# Side-chain replacements in a minibinder against inorganic pyrophosphatase

The starting design was an 80-residue minibinder that laid two helices against inorganic pyrophosphatase, across one of the enzyme's helices and the nearby strands and loops. All structures, and all verdicts on whether binding rose, fell or held, were computed rather than measured.

Target sequence: MNPWHDVSFGDESPSIVQCIIEIPSGSKAKYELDKESGLLRLDRVLFSSVHYPANYGFIPRTYCDDKDPLDVLVISQVEVVPFCIVNAKVIGVMRMLDGGEKDDKIIAVAADDISVKHYNDISDLPPHTILEVQRFFEDYKKLENKKVVVEDFLGREEALRIVNESIELYNVTFKK

Starting binder: GESSAERRRTILRLFARAAEEEAKDEEYDRRRIERIRQSSSGISDDEKKEMIKDILERMKARKKRYRRRRAILLRALANQ

Here is the predicted structure of the unmutated complex.
């Protein structure tokens, strides 16, 4: 079993996608899918006094330029256990550079969480929520002497396009 | 599975989209460098040099990523 390849992104993509959570909201532990074993690996404990601002994971059966699945932040009132599948409504994308390389992250809300499922675009989120996400990603590697720059946040339309492209890139890379 | 013709069309669309994204990102960075050079906001010439140096290093790294994207797509096309 490898969650990246063996779990569906769902029948309502790109609007609603199944996401596999790696890191619970509030965690200082950076967990990542180990692509070879299919297990979750503790990559590291974050160096800074910072905590993930939302549940963080990836969309299965997607592929990006860094040869990883497309990352996603899933906003919810609950912390989601690692390797849990969450239905998430795509509402935006954070464009960022990590060490100068493009590292986009989908912004989504848990579709089954009444407290957030009414948001349809990143502009609907409380502005402070966006600031916390930005501050986390620009700060979380600072004590590792690595520079992260959040370039901008884009809305639902661009996010849906990015999800579709990552699905297409996966299909042409791994199918036949 | 996807037909060979459908797969080829998908790969070609991904090529076109990647080229469009690269051009957009390069134009964004070029304009950002120009704004820094023209700024009169009290930023020293040495600070401007460091800011521009950072952007240029990112542009270099991003070119490497776009080449990686193209290599992935060329390999997928060759595996038709």
């Amino acid at each position: 079993m490898n969650p990246w390849h063996d779990v569906s992104f769902g029948d309502e993509s790109p609007s609603i996608v199944q996401c596999i959570i790696e890191i619970p909201s509030g965690s200082k532990a950076k967990y990542e899918l180990d692509k070879e074993s299919g297990l979750l690996r503790l990559d590291r404990v974050l160096f800074s006094s910072v905590h993930y601002p939302a549940n963080y994971g990836f969309i299965p059966r997607t592929y990006c330029d860094d040869k990883d699945p497309l990352d996603v932040l899933v906003i919810s009132q609950v912390e989601v256990v690692p390797f849990c599948i969450v239905n998430a409504k795509v509402i935006g994308v954070m464009r960022m550079l990590d060490g100068g390389e493009k590292d986009d992250k989908i912004i989504a809300v848990a579709a089954d969480d009444i407290s957030v499922k009414h948001y349809n675009d990143i502009s609907d989120l409380p502005p402070h929520t966006i600031l916390e996400v930005q501050r986390f990603f620009e700060d979380y590697k600072k004590l590792e002497n690595k520079k992260v720059v959040v370039e901008d946040f884009l809305g639902r339309e661009e996010a849906l396009r990015i999800v579709n492209e990552s699905i297409e890139l996966y299909n042409v890379t791994f199918k036949k | 599975g996807e037909s060979s013709a459908e797969r080829r069309r998908t790969i070609l669309r991904l090529f076109a989209r990647a080229a469009e994204e690269e051009a957009k990102d390069e134009e964004y960075d070029r304009r950002r460098i120009e704004r820094i050079r023209q700024s009169s906001s009290g930023i020293s010439d040495d600070e401007k040099k460091e800011m521009i140096k950072d952007i240029l290093e990112r542009m270099k790294a991003r070119k490497k990523r776009y080449r990686r994207r193209r290599a992935i797509l060329l390999r997928a096309l060759a595996n038709q």

On binder helix 1, Thr10, Ile11 and Leu14 covered a patch formed by target Glu168, Leu169 and Val172, while Arg13 and Arg17 paired with target glutamates. Helix 2 set Ile72 against target Tyr63 and presented arginines to target Asp65 and Glu101. Each step began from the best design so far, called the parent sequence.

## Step 1: Glu2→Met and Asp29→Tyr

With Glu2→Met and Asp29→Tyr applied, predicted binding was greatly enhanced. Neither original residue had a stable contact with the target. Tyr29, on helix 1, lay against target Glu151 and hydrogen-bonded to it, while Met2, in a loop, only grazed target Asn171 and Val172. Tyrosine looked the likelier contributor, though this step did not separate the two. Both were carried forward.

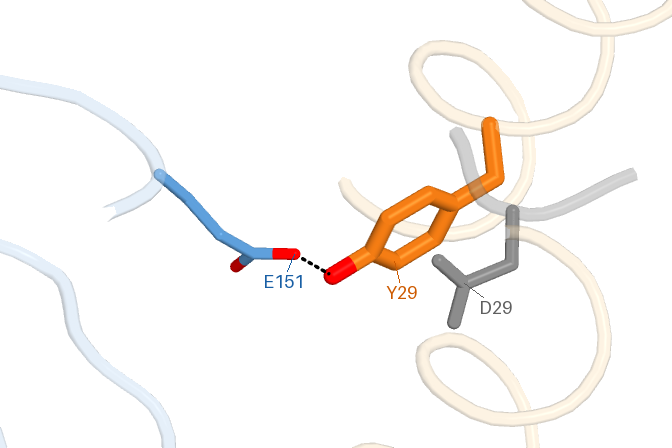
Asp29→Tyr beside target Glu151, with the old side chain gray, the new one orange and the target blue. Each close-up shows one of several predicted models, with close polar atoms joined by dashes; the text counts only contacts that most of the models share.

## Step 2: Ile11→Lys

In the predictions, Ile11→Lys appeared to compromise binding severely. Both side chains reached from helix 1 to target Val172, but lysine probably paid a price for bringing a charge to a nonpolar contact. Binder Arg65 also came close to the like-charged target Lys102. Isoleucine stayed.

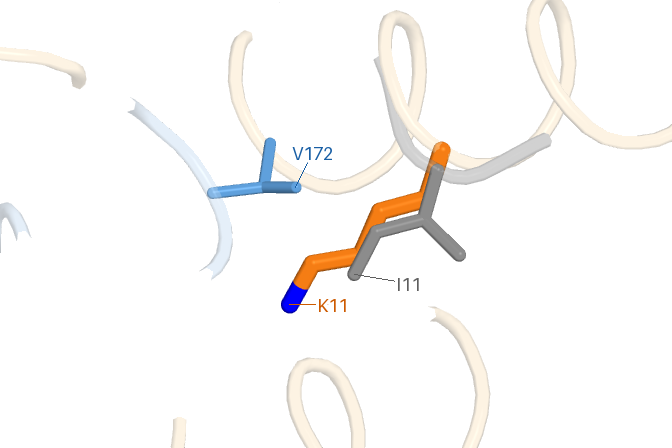
Ile11→Lys beside target Val172.

## Step 3: Arg13→Lys

Arg13→Lys against the parent sequence was roughly a tie in computed binding. Lysine preserved the salt bridge from helix 1 to target Glu168, suggesting that either positive side chain could serve here. The replacement was not adopted.

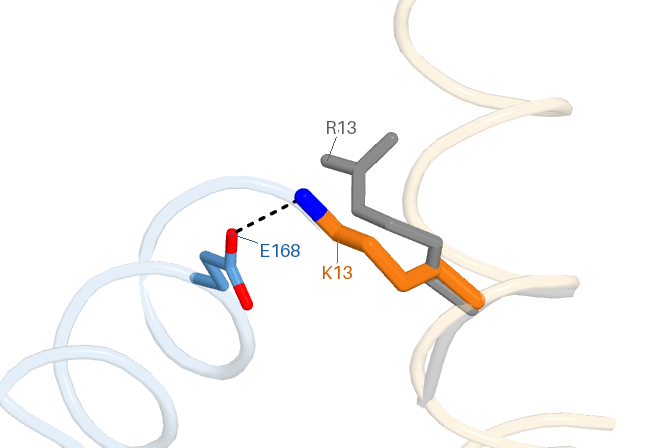
Arg13→Lys with target Glu168.

## Step 4: Tyr29→His

With Tyr29→His in place, modelled binding was sharply reduced. Histidine kept neither the hydrogen bond nor the packing with target Glu151, and binder Asp54 lost its salt bridge to target Lys147. Like the original aspartate, histidine was probably too short to bridge the gap. This single replacement supported a role for Tyr29, which was retained.

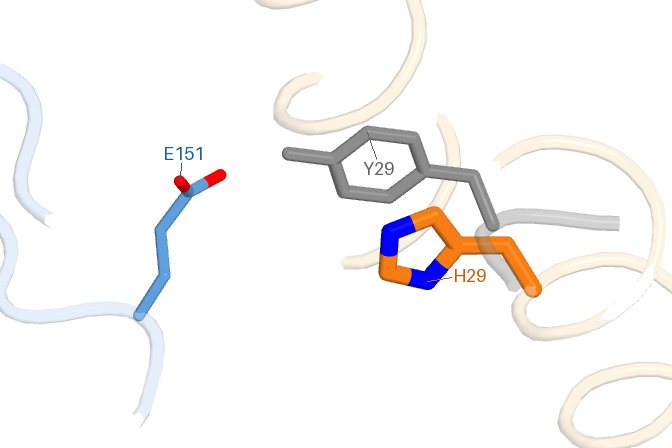
Tyr29→His near target Glu151.

## Step 5: Arg32→Lys

According to the calculations, Arg32→Lys appeared to boost binding. Neither residue at this helix 1 position held a lasting contact with the target. Elsewhere, binder Lys24 approached target Arg161, and binder Arg62 came off target Lys102. These shifts did not explain the gain. Lys32 joined the parent sequence.

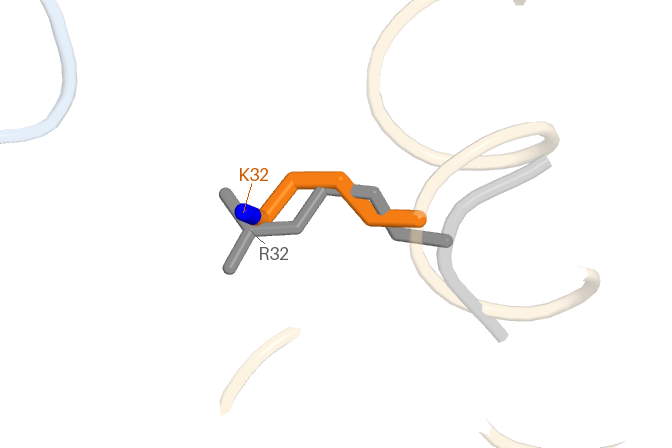
Arg32→Lys, with no target residue near enough to draw.

## Step 6: Ala76→Val

Ala76→Val and the parent sequence came out about level in predicted binding. Alanine, near the end of helix 2, rested on target Val172, and valine also reached target Thr173. The site evidently had room for more bulk but did not reward it, and Ala76 remained.

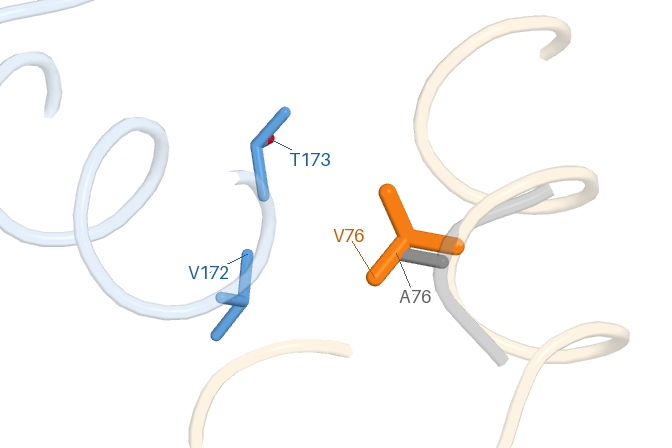
Ala76→Val with target Val172 and Thr173.

## Step 7: Ile36→Val

With Ile36→Val applied, binding was predicted to be maintained. This helix 1 position did not consistently touch the target before or after, so trimming one carbon plausibly mattered little. The parent sequence was unchanged.

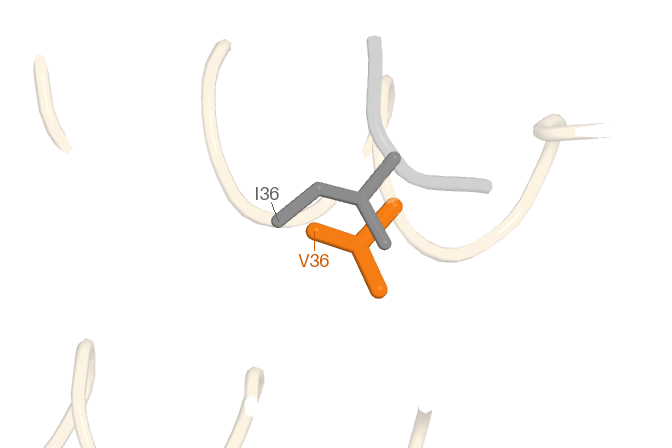
Ile36→Val, with no target residue within drawing range.

## Step 8: Arg58→Asn and Arg68→Asn

In the models, Arg58→Asn with Arg68→Asn appeared neutral for binding. On helix 2, Asn58 stayed against target Leu97 and exchanged a salt bridge to target Glu151 for a hydrogen bond. Asn68 gave up the bridge to target Glu101 and merely brushed target Asp65. The two bridges seemed dispensable, although the new contacts may have compensated. Neither replacement was kept.

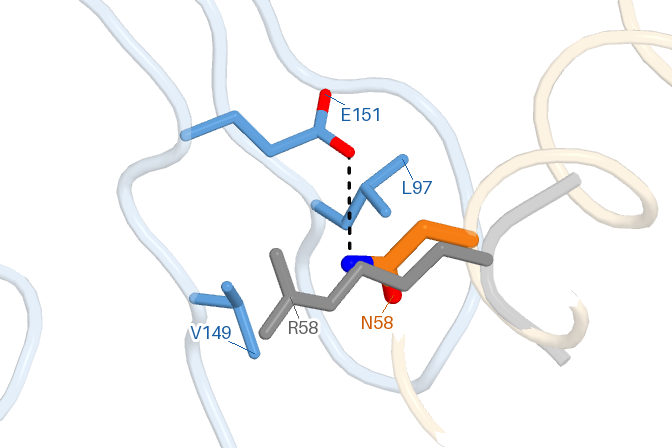
Arg58→Asn among target Leu97, Val149 and Glu151.

## Step 9: Leu14→Lys

Between Leu14→Lys and the parent sequence, predicted binding favored the parent by a wide margin. Leucine, on helix 1, had nestled against target Glu165, Glu168 and Leu169. The variant could not be placed reliably on the target, so its contacts were unknown. Despite the flanking acids, the site probably needed a nonpolar group to cover target Leu169 and the glutamates' carbon chains. Leu14 stayed.

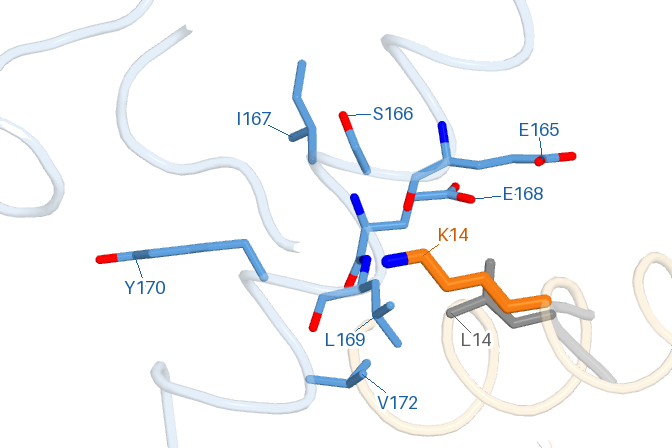
Leu14→Lys laid onto the parent's pose, with target residues Glu165 through Tyr170 and Val172.

## Step 10: Arg65→Ser

With Arg65→Ser applied, computed binding was enhanced. In the parent, this helix 2 arginine leaned on target Lys102 and no longer made its original salt bridge to target Asp65. Serine kept the contact with that lysine and hydrogen-bonded to the aspartate. A small, neutral donor likely suited the spot because it could engage the acid without crowding one positive charge against another. Ser65 was carried forward.

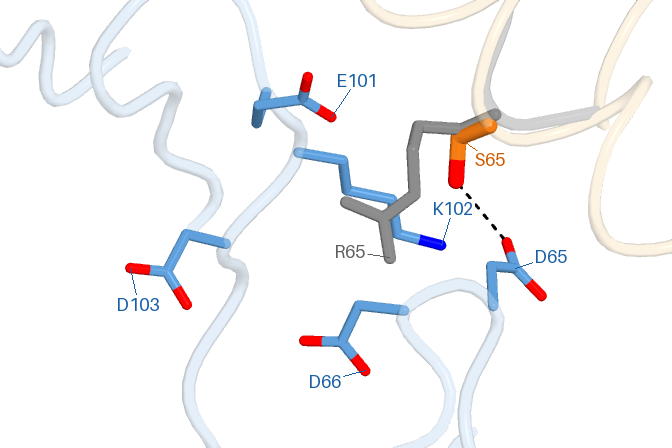
Arg65→Ser with target Asp65, Asp66, Glu101, Lys102 and Asp103.

## Step 11: Asp25→Trp and Arg69→Leu

By the predictions, Asp25→Trp with Arg69→Leu appeared to leave binding much as it was. On helix 1, Trp25 traded a salt bridge to target Arg95 for packing against that residue and target Glu151. On helix 2, Leu69 lost the bridge to target Asp65, removed a positive charge near target Lys102 and met target Leu169. Gains and losses may have cancelled, and the pair was set aside.

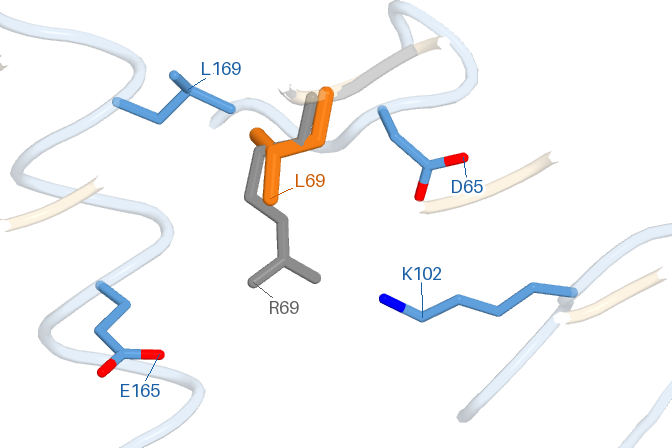
Arg69→Leu with target Asp65, Lys102, Glu165 and Leu169.

## Step 12: Ala76→Ser

Ala76→Ser versus the parent sequence was close to a draw in modelled binding. Serine still touched target Val172 and added a hydrogen bond to its backbone. That bond perhaps only repaid the cost of taking a hydroxyl out of water. Alanine was retained, having fared much like both serine and valine.

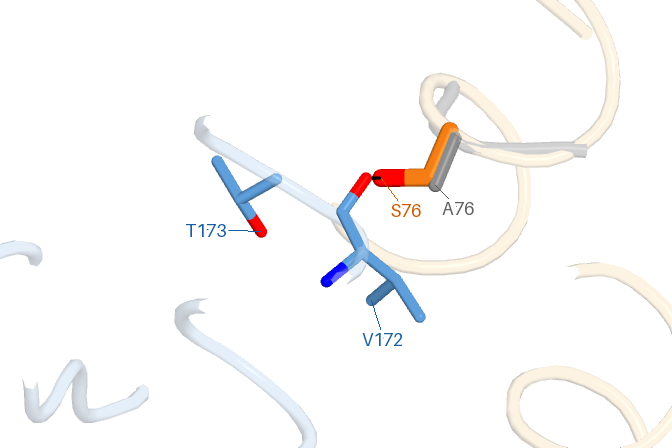
Ala76→Ser beside target Val172 and Thr173.

## Step 13: Arg7→Met and Arg62→Ile

With Arg7→Met and Arg62→Ile applied, predicted binding was reduced. Met7, on helix 1, still lay on target Val172 but lost arginine's hydrogen bond to that backbone and its contact with target Lys176. On helix 2, Arg62 had covered target Leu97 and bridged to target Asp104 and Glu151, despite positive neighbors, whereas Ile62 only skimmed target Arg95. Binder Thr10 and Leu14 also lost some packing. Either replacement could have caused the decline, and both were dropped.

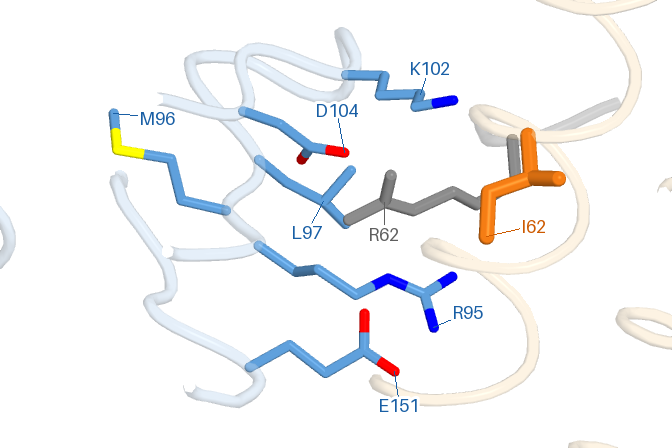
Arg62→Ile with target Arg95, Met96, Leu97, Lys102, Asp104 and Glu151.

## Step 14: Thr10→Ile

In the calculations, Thr10→Ile appeared neutral for binding. Both branched side chains sat between helix 1 and target Glu168 and Val172, suggesting that shape mattered more here than the hydroxyl. Thr10 remained.

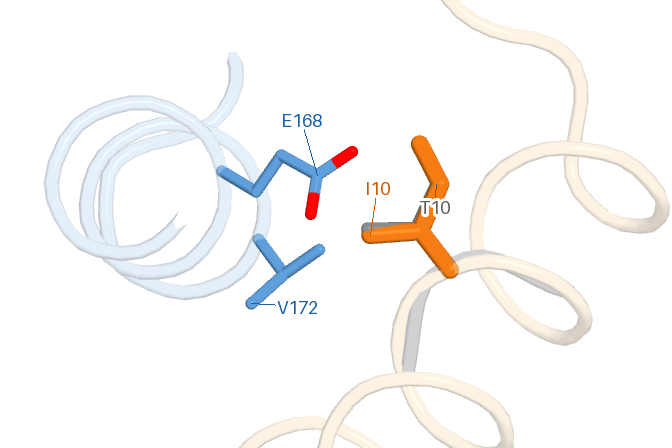
Thr10→Ile against target Glu168 and Val172.

## Step 15: Lys64→Arg

Lys64→Arg against the parent sequence gave neither a clear edge in predicted binding. Arginine maintained the salt bridge from helix 2 to target Glu101 and added a hydrogen bond to the backbone of target Gly100. Binder Ala61 lost its contact with that glycine, possibly offsetting the new bond. Lysine was kept.

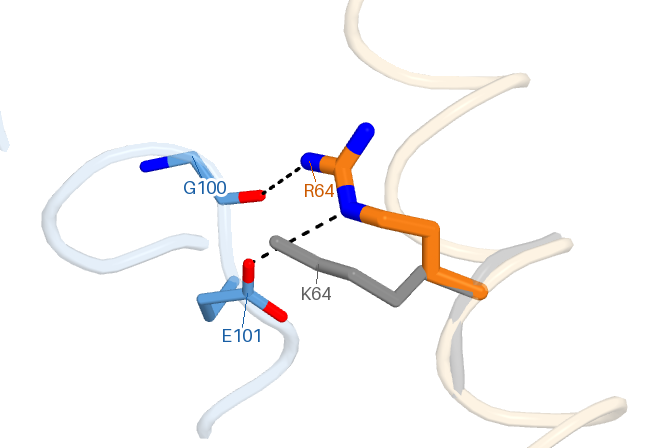
Lys64→Arg with target Gly100 and Glu101.

## Step 16: Ile72→Met

With Ile72→Met in place, binding was expected to hold about steady. Methionine, on helix 2, kept isoleucine's contacts with target Tyr63 and Asp65, but both this position and binder Leu73 lost touch with target Leu169. The site seemed to tolerate a differently shaped nonpolar group. The replacement was not taken up.

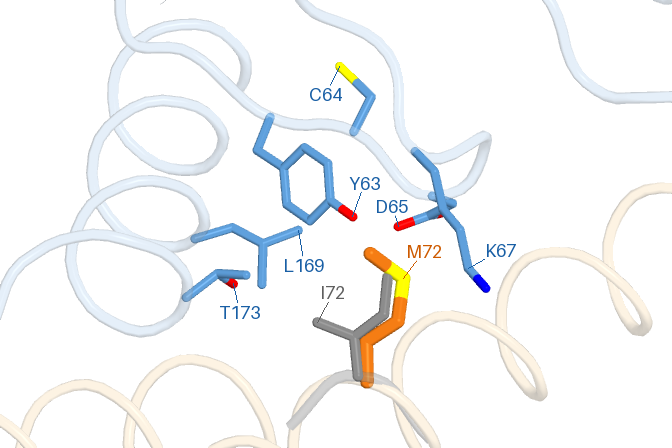
Ile72→Met among target residues including Tyr63, Asp65 and Leu169.

## Step 17: Ile11→Tyr and Arg68→Lys

According to the models, Ile11→Tyr with Arg68→Lys appeared to compromise binding. Tyr11 still met target Val172, and Lys68 preserved the salt bridge to target Glu101. Binder Met2 and Arg7 gained contacts near the target's C-terminus, but binder Thr10, Leu14 and Ala76 each lost packing on the target helix. The bulky ring may have shifted the fit, although its effect was not isolated. Neither replacement was kept.

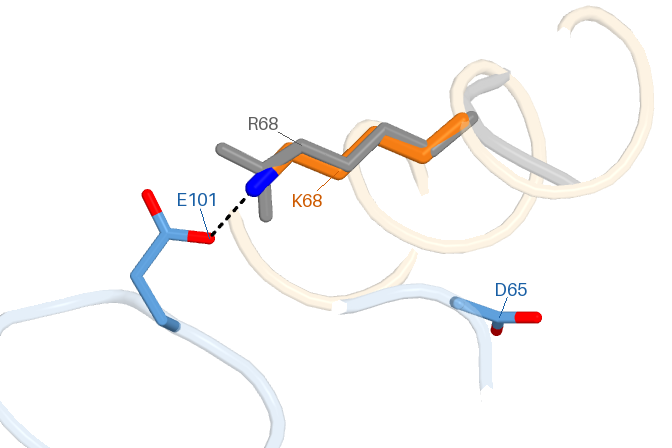
Arg68→Lys with target Asp65 and Glu101.

## Step 18: Leu14→Lys

Leu14→Lys against a parent sequence now carrying Ser65 left a large predicted binding advantage with the parent. As in step 9, leucine had fitted against target Glu165, Glu168 and Leu169, and no trustworthy placement emerged for the variant. The repeat reinforced the inference that this site needed nonpolar packing. Leucine stayed.

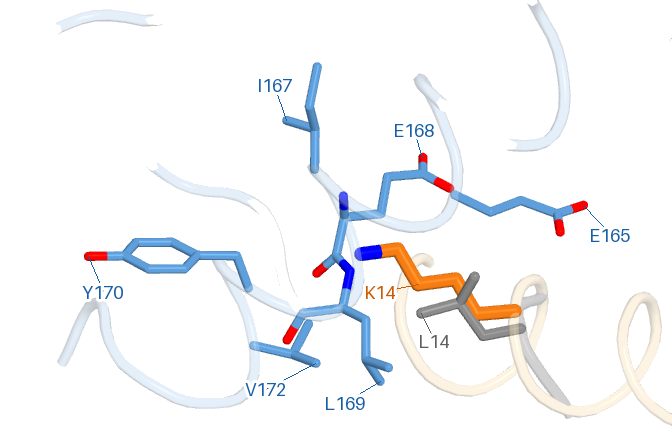
Leu14→Lys overlaid on the parent's pose, with target residues including Glu165, Glu168 and Leu169.

## The design with Glu2→Met, Asp29→Tyr, Arg32→Lys and Arg65→Ser

The best design overall came from step 10. Its predicted binding was far better than that of the starting design, and its interface was modelled with confidence.

Final binder: GMSSAERRRTILRLFARAAEEEAKDEEYYRRKIERIRQSSSGISDDEKKEMIKDILERMKARKKSYRRRRAILLRALANQ

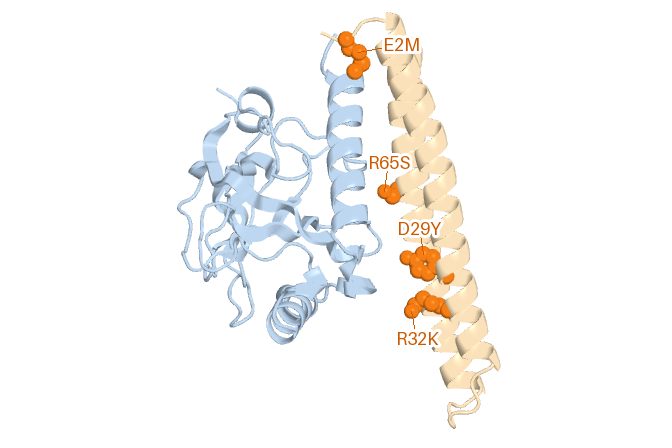
The final complex, with the target pale blue, the binder pale orange and the side chains that differ from the start as orange spheres.

## What the target wanted from a binder

The predictions favored aliphatic side chains at binder positions 11 and 14, against the target helix bearing Leu169 and Val172. At position 29 they preferred tyrosine, apparently for its ability to reach and hydrogen-bond to target Glu151. At position 65, between target Asp65 and Lys102, they chose a small, neutral serine over arginine. Lys32 also helped, for no evident reason.

Around these sites, they supported keeping binder Arg7 and Arg62, which engaged the target's backbone and acidic side chains respectively, though the two were only tested together. They accepted either arginine or lysine at binder positions 13 and 64, threonine or isoleucine at 10, isoleucine or methionine at 72, and alanine, serine or valine at 76.

The predictions argued most strongly against lysine at 11 or 14, even with target acids nearby, and against histidine at 29. Tyrosine at 11 was suspect on weaker evidence. An extra contact or hydrogen bond alone was not a reliable sign of better predicted binding.